A tyrosine in a helix of the target, a putative bacterial transcriptional regulator, marks a site that extends across neighbouring helices and onto strands bearing arginines. The binder is a nanobody of 122 residues. Every structure and effect described here comes from computational prediction, and none from measurement.

Target sequence: MSKLKPTNPDFLNGVPELLVLQLLARTPMHGYELVRSIARATDTQLEFGEGCIYPILHRLEREGLLAGETVQAGKRTRIVYRVTAAGLQRLAQSTSAWEAVVASVNRVLQGGGDADTAMA

Starting nanobody: QVQLQESGGGLVQAGDSLRLSCTTSGSISSIYSVGWFRQAPGEEREFGASINIFGRTNYADSVKGRFTISRDNAKNTVYLQMNSLKAEDTAVYYCAAFVPREGSFFDLDQYWGQGTQVTVSS

Predicted complex (target, then binder):
């Protein structure tokens, strides 16, 4: 049974960016809503704070993978991010890479490598 | 604090061009986005164009293709080149800067200029 702990970013290198791209591809939103949406979408199994998410948003926008638009939200002005065409391409590539990593790790954890070793 | 000064407004004829300038008091590279807004008499202020620190531009449909926003970081200045002006473009044009708030991850502060009048006669 998983424990609800602050997620170690080093263990999940690259996962916050993948989640950011996926959620923003579904719904444009500002940074505070995105932080909450990650926690909600993962049933609080993965939580990344504003200090982790802000640099990711900035870098993805700088690379042209997100487009930001300034909006007035009550008395606050914020940036609403959406995924660009280049960002959708990155998301597809990253999803495929993640699936391959998961399959490879599961193969080891479930003993799937034993057949390959016997044939080597 | 960011201070903004618009210049370049005036009276022109329909079909003419005009270039507005917005000079900032601090380094423009510390400003996330600079935008031009306009307000005609009796109307609400409306978005015209913006450019962010990465060079990405956005335009309202009513000005797309006729207006071009650009920036010169060395001069801390954002320009609005307005071509093919129409009587409907008559308004006070405001420059606005959107600046990351110190101590906040995602909030922006707004700073506005005093505005410059553009009048397009037919």
């Amino acid at each position: 049974m998983s424990k609800l702990k602050p997620t170690n970013p080093d263990f999940l290198n690259g996962v916050p960016e993948l989640l950011v791209l996926q959620l923003l591809a579904r719904t444009p939103m500002h940074g505070y809503e995105l932080v909450r949406s990650i926690a909600r979408a993962t049933d609080t199994q993965l939580e990344f704070g504003e200090g982790c998410i802000y640099p990711i948003l900035h870098r993805l926008e700088r690379e042209g993978l997100l487009a930001g638009e300034t909006v007035q939200a009550g008395k606050r002005t914020r940036i609403v991010y959406r995924v660009t065409a280049a960002g959708l391409q990155r998301l597809a590539q990253s999803t495929s890479a993640w699936e391959a990593v998961v399959a490879s790790v599961n193969r080891v954890l479930q003993g799937g490598g034993d057949a390959d070793t016997a044939m080597a | 604090q960011v201070q903004l000064q618009e210049s370049g407004g005036g009276l022109v004829q329909a079909g003419d061009s005009l270039r507005l300038s917005c000079t900032t008091s601090g380094s423009i590279s510390s400003i996330y986005s600079v935008g031009w807004f306009r307000q005609a008499p009796g109307e609400e202020r409306e978005f015209g164009a913006s450019i962010n620190i990465f060079g990405r531009t956005n335009y309202a449909d009513s000005v797309k293709g006729r207006f071009t926003i650009s920036r010169d970081n060395a001069k801390n200045t954002v320009y609005l080149q307005m071509n093919s002006l129409k009587a409907e473009d008559t308004a006070v044009y405001y420059c606005a800067a959107f600046v990351p708030r110190e101590g906040s991850f995602f909030d922006l502060d707004q700073y506005w200029g005093q505005g410059t009048q553009v009048t397009v006669s037919s």

Residues are numbered sequentially along each chain, without an antibody numbering scheme. Each variant is compared with the baseline, the best design up to that point.

The first variant changes binder Tyr32 to Ile and Phe54 to Asp. Tyr32, in CDR1, hydrogen-bonds to target Glu61 and lies against Ile79, while Phe54, in CDR2, covers target His58, Glu61 and Arg62. The predicted effect on binding is a large reduction. No reliable pose emerges. Losing both rings and bringing a carboxylate near Glu61 are plausible causes.

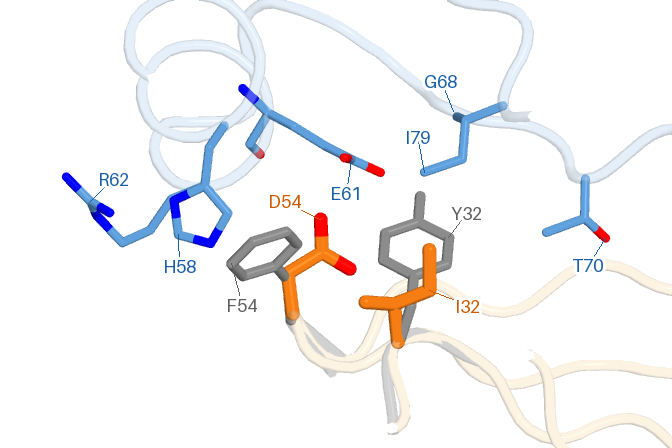
Tyr32 to Ile and Phe54 to Asp, overlaid on the baseline pose near target His58, Glu61 and Ile79, with old side chains gray, new ones orange and target residues blue. In every panel, a dashed line is a polar contact in that particular model; the discussion ignores those that don't recur across predictions.

The next variant pairs binder Tyr32 to Ile with Phe106 to Asp. Phe106, in CDR3, nestles among target Gly31, Tyr32, Glu50, Tyr54 and Leu57. With these replacements, the binder is expected to bind far worse. Its placement is again uncertain. Aspartate probably suits this partly nonpolar pocket poorly, although the change at position 32 could also be responsible.

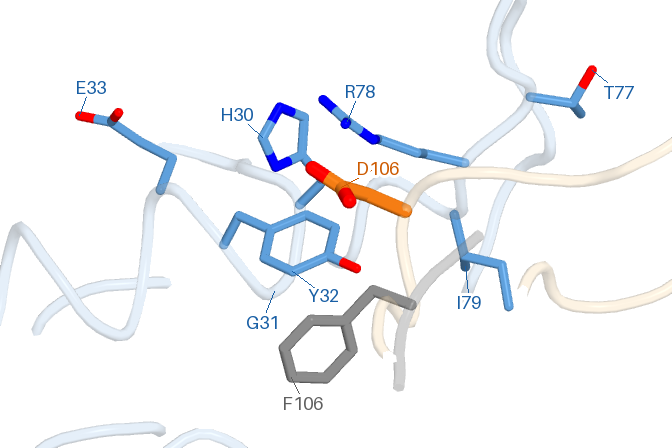
Phe106 to Asp, overlaid on the baseline pose near target Gly31, Tyr32 and Ile79.

In CDR3, binder Asp107 changes to Glu and Leu108 to Asp. Asp107 forms salt bridges with target Arg76 and Arg78. Leu108 rests on target Thr77 and Ile79 and makes a backbone hydrogen bond with Thr77. Predicted binding deteriorates sharply, and no dependable complex results. Since glutamate preserves the charge at 107, the likelier cause is a carboxylate on the strand surface that leucine covered.

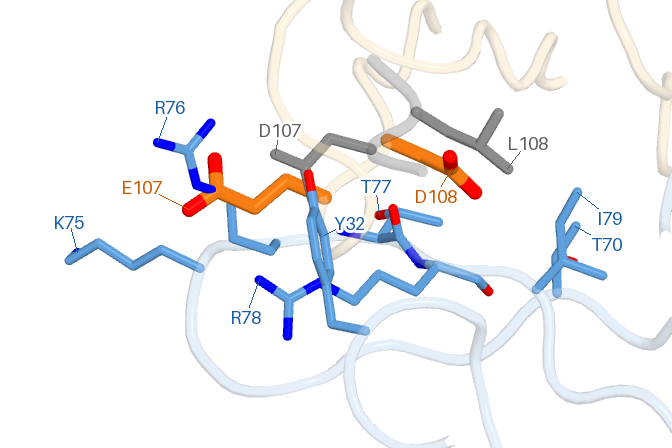
Asp107 to Glu and Leu108 to Asp, overlaid on the baseline pose near target Arg76, Thr77, Arg78 and Ile79.

Binder Ile53 to Glu is combined with Ser104 to Asp. Ile53 only grazes target His58, and Ser104 hydrogen-bonds to target Tyr32. The modelled hold on the target is tighter, and this variant becomes the baseline. Glu53 gains a hydrogen bond to His58, which may contribute. Asp104 keeps the bond to Tyr32 but approaches the like-charged target Glu50. Binder Phe106 also reaches target Ile53, while binder Phe105 loses contact with target Glu50 and Gly51.

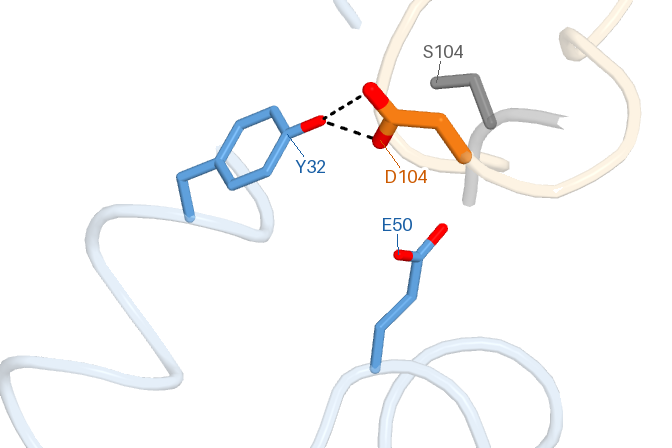
Ser104 to Asp, with target Tyr32 and Glu50.

Another variant changes binder Arg56 to Asp and Asp107 to Lys. Arg56 lies against target Ala67, and Asp107 pairs with target Arg76 and Arg78. This form is predicted to perform far worse than the baseline. It has no well-defined pose. Lysine would face the arginines with their own charge, a likely penalty that cannot be separated from the reversal at 56.

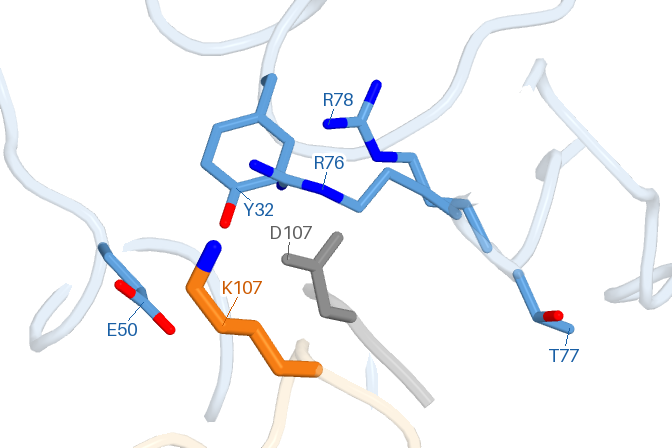
Asp107 to Lys, overlaid on the baseline pose near target Arg76 and Arg78.

Binder Tyr32 to Lys accompanies Gly103 to Asp. The tyrosine engages target Glu61 and Ile79, whereas the glycine scarcely meets target Glu50. Computed affinity comes out well behind the baseline. Lys32 merely brushes target Tyr54, His58 and Ile79, and Asp103 finds no stable partner. A flexible chain probably replaces the ring's packing poorly, and removing glycine may also strain the loop.

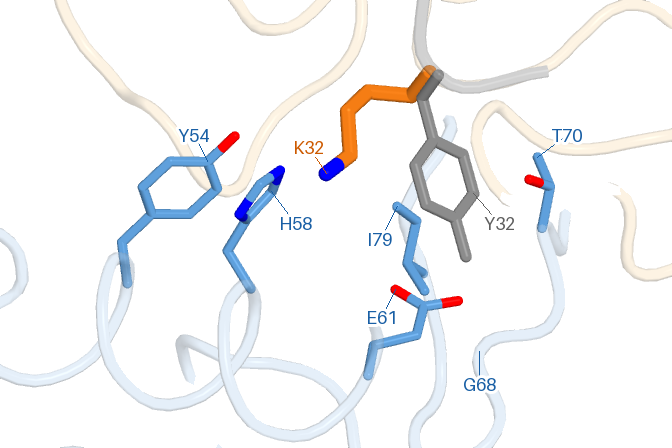
Tyr32 to Lys, with target Tyr54, His58, Glu61 and Ile79.

Binder Phe98 to Tyr is tested with Asp107 to Glu. Phe98 sits on target Thr70 and Thr77, and Asp107 bridges to target Arg76 and Arg78. The predicted effect is an improvement, and both replacements enter the baseline. Tyr98 retains the threonine contacts. Glu107 keeps its salt bridges and adds packing against target Tyr32 and Arg78, although binder Gln110 loses its hydrogen bonds to target Gln72 and Thr77. The longer acid may fit better, but its share of the gain is not isolated.

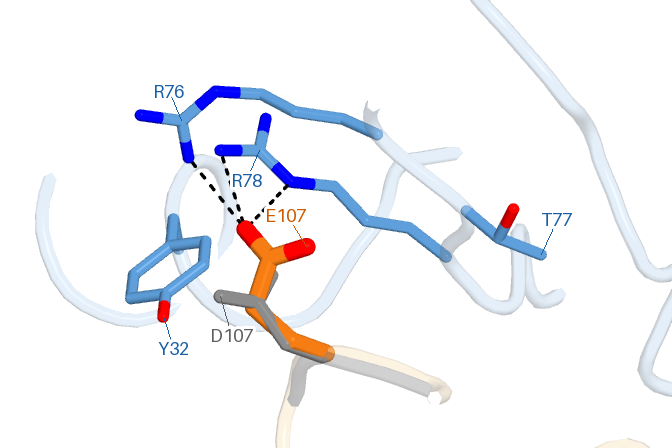
Asp107 to Glu, with target Tyr32, Arg76 and Arg78.

The following variant changes binder Gly103 to Ala and Phe106 to Ile. Gly103 is marginal to target Glu50, while Phe106 now contacts target Gly31, Tyr32, Val35, Glu50, Ile53 and Tyr54. Once these changes are made, the binder is expected to bind much less well. Ala103 has no persistent contact, Ile106 reaches only the target's tyrosines, and binder Asp104 loses its hydrogen bond. Hydrophobicity alone seems insufficient at 106, where isoleucine underfills the pocket.

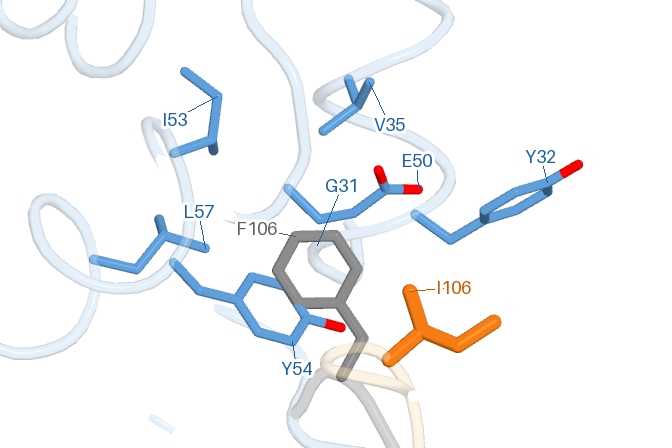
Phe106 to Ile, with target Gly31, Tyr32, Val35, Ile53 and Tyr54.

Binder Ser33 to Ala is paired with Pro100 to Tyr. The original residues make only glancing contact, with target Thr70 and Tyr54 respectively. Predicted binding improves, and the baseline adopts both replacements. Tyr100 settles against target Tyr54 and Ile79, and binder Phe105 recovers its contacts with target Glu50 and Gly51. Ala33 has no lasting contact. The new ring plausibly covers nonpolar surface that proline left open, though an indirect contribution from alanine remains possible.

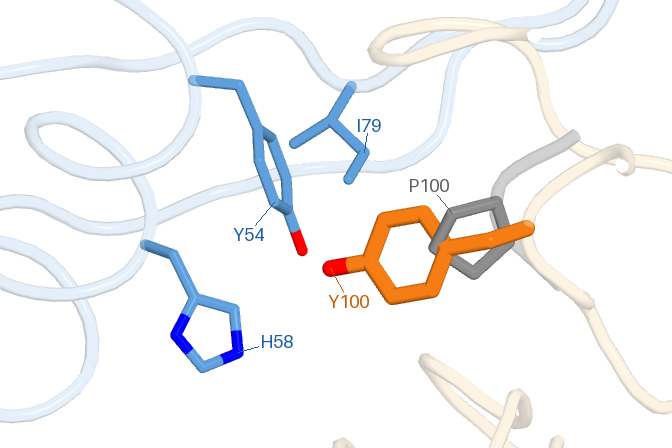
Pro100 to Tyr, with target Tyr54, His58 and Ile79.

Binder Tyr32 to Ile returns, now with Leu108 to Val. Tyr32 contacts target Glu61, Thr70 and Ile79, and Leu108 lies along target Thr77 and Ile79. The modelled hold is far looser, and the binder cannot be placed with confidence. Both replacements shorten side chains that meet Ile79, which may leave that surface poorly covered. Isoleucine also cannot supply the tyrosine's hydrogen bond.

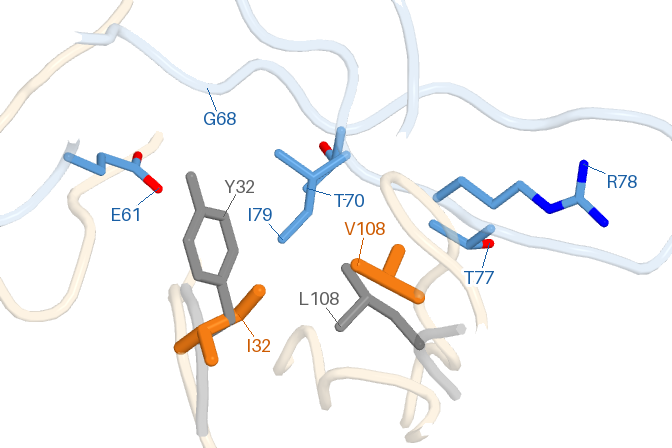
Tyr32 to Ile and Leu108 to Val, overlaid on the baseline pose near target Glu61, Thr77 and Ile79.

Binder Tyr32 to Lys is next combined with Asp104 to Val. The outgoing residues hydrogen-bond to target Glu61 and target Tyr32 respectively. This form is predicted to fall far short of the baseline. Lys32 does form a salt bridge with Glu61 and touches Ile79, but binder Asn52 loses its bond to Glu61 and binder Tyr100 leaves Ile79. Val104 makes little contact. The charge pair apparently fails to offset the lost ring and the disturbance around it.

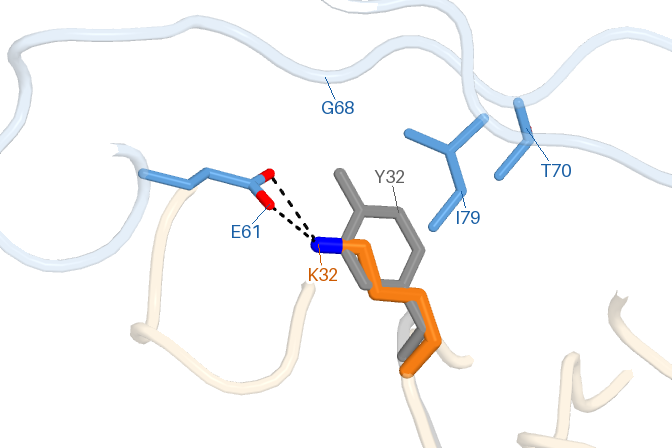
Tyr32 to Lys, with target Glu61, Thr70 and Ile79.

Binder Glu53 to Ile and Asp104 to Ser restore the starting residues, replacing side chains that hydrogen-bond to target His58 and Tyr32. Computed affinity comes out about even, and the baseline keeps both acids. Ile53 only skims His58, and Ser104 has no consistent contact. These bonds thus appear dispensable in the present design, despite the earlier gain from this pair.

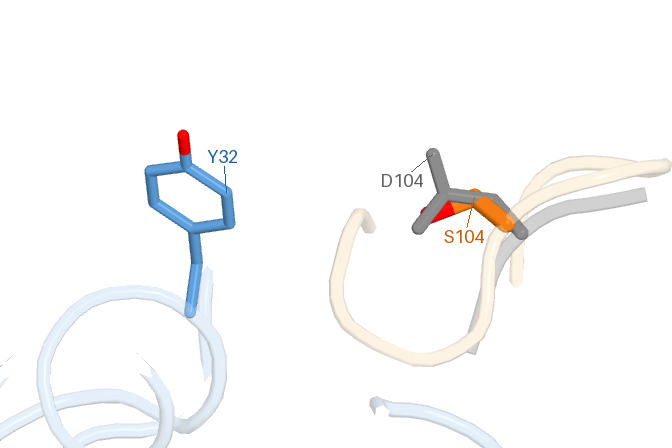
Asp104 to Ser, with target Tyr32.

Binder Glu53 to Trp is tested with Leu108 to Val. Glu53 bonds to target His58, and Leu108 contacts target Thr77 and Ile79. The predicted effect is a large reduction in binding. Trp53 finds no steady partner, while Val108 preserves the packing and the backbone bond. Given that the His58 bond appears dispensable, the contacts do not explain the size of this loss.

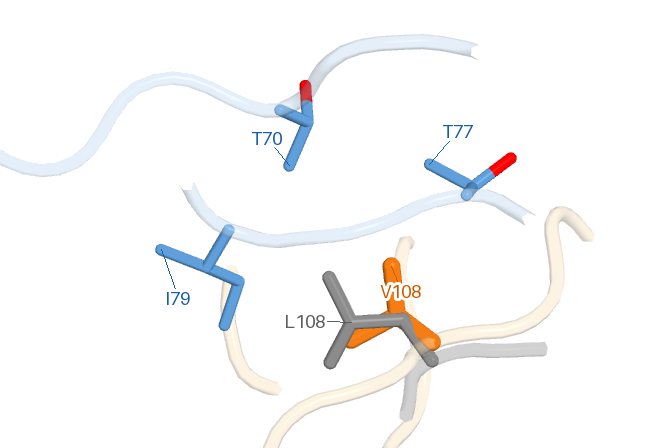
Leu108 to Val, with target Thr70, Thr77 and Ile79.

A further variant changes binder Arg101 to Met and Phe106 to Asn. Arg101 sits near the like-charged target Arg76, and Phe106 fills the pocket between the target's helices. With both replacements, the binder is expected to bind far worse. Met101 makes no sustained contact. Asn106 touches target His30 and Tyr54 and hydrogen-bonds to the backbone of Gly31 and Ile79, but no longer meets Val35 or Ile53. Neither these bonds nor the relief of repulsion seems to compensate for the missing ring.

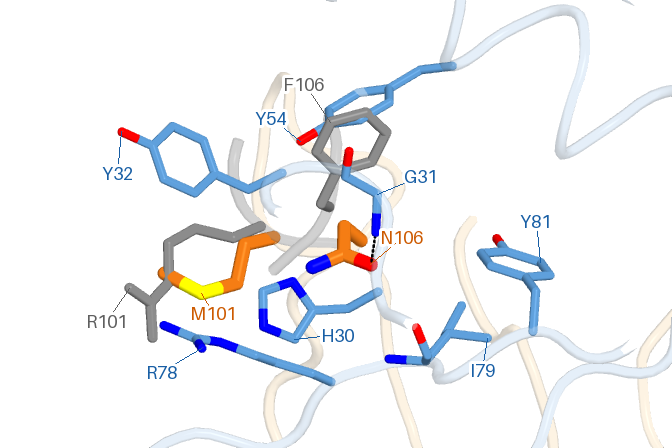
Phe106 to Asn and Arg101 to Met, with target His30, Gly31, Tyr54 and Ile79.

Binder Phe54 to Leu accompanies Phe105 to Gln. Phe54 spans target His58, Glu61 and Arg62, and Phe105 lies over target Glu50, Gly51 and Tyr54. Predicted binding deteriorates greatly. Leu54 no longer reaches His58. Gln105 retains Tyr54 and bonds to Glu50 through its own backbone, but covers less of the helix. Broad, flat side chains probably suit these surfaces better, although either replacement could dominate.

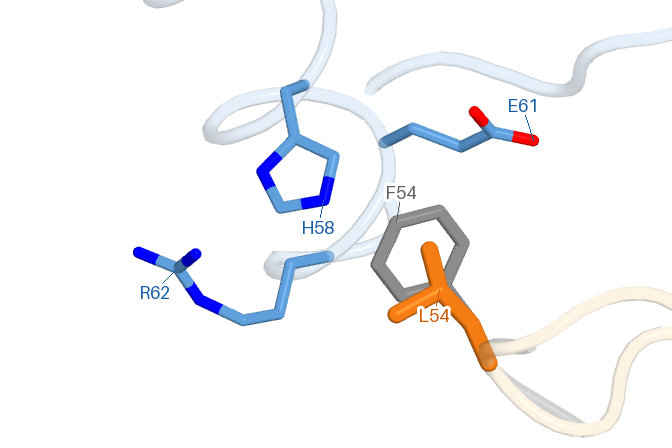
Phe54 to Leu, with target His58, Glu61 and Arg62.

Binder Phe54 to Arg is paired with Arg101 to Glu. Phe54 covers target His58, Glu61 and Arg62, and Arg101 neighbours target Arg76. The modelled hold is much looser, with no trustworthy pose. Glutamate should complement Arg76, so suspicion falls on the lost ring and a new positive charge near Arg62, though neither replacement is tested alone.

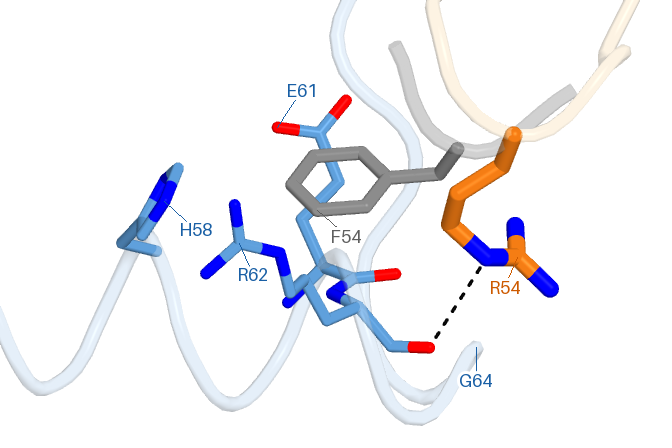
Phe54 to Arg, overlaid on the baseline pose near target His58, Glu61 and Arg62.

The best design overall carries Ser33 to Ala, Ile53 to Glu, Phe98 to Tyr, Pro100 to Tyr, Ser104 to Asp and Asp107 to Glu. It is predicted to bind far better than the starting nanobody, and its modelled interface is confident.

Final nanobody: QVQLQESGGGLVQAGDSLRLSCTTSGSISSIYAVGWFRQAPGEEREFGASINEFGRTNYADSVKGRFTISRDNAKNTVYLQMNSLKAEDTAVYYCAAYVYREGDFFELDQYWGQGTQVTVSS

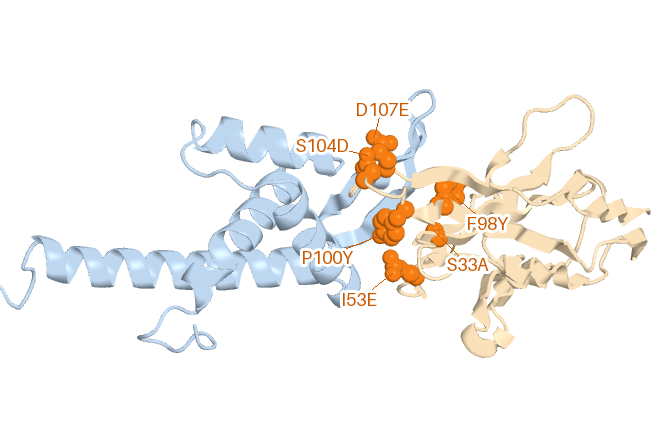
The final complex, with the target pale blue, the binder pale orange and side chains that differ from the start as orange spheres.

Because replacements always come in pairs, the preferences at individual positions are inferences. On the target's helices, the predictions favor aromatic coverage: binder Phe106 in the pocket lined by target Tyr32, Val35, Ile53 and Tyr54, Phe105 over target Gly51 and Tyr54, and Phe54 across target His58, Glu61 and Arg62. Binder Tyr32 combines ring packing with a hydrogen bond to target Glu61, and Tyr100 links target Tyr54 with Ile79.

On the strands, the predictions favor an aromatic residue at binder position 98, leucine at 108 against target Thr77 and Ile79, and an acid at 107, glutamate in the best design, facing target Arg76 and Arg78. The acids at binder positions 53 and 104 appear optional. The predictions disfavor trading the interface rings for aliphatic, polar or charged side chains, even when new polar bonds form, and they suggest caution with a positive charge at 107, a shorter side chain at 108, tryptophan at 53 or any substitute for Gly103.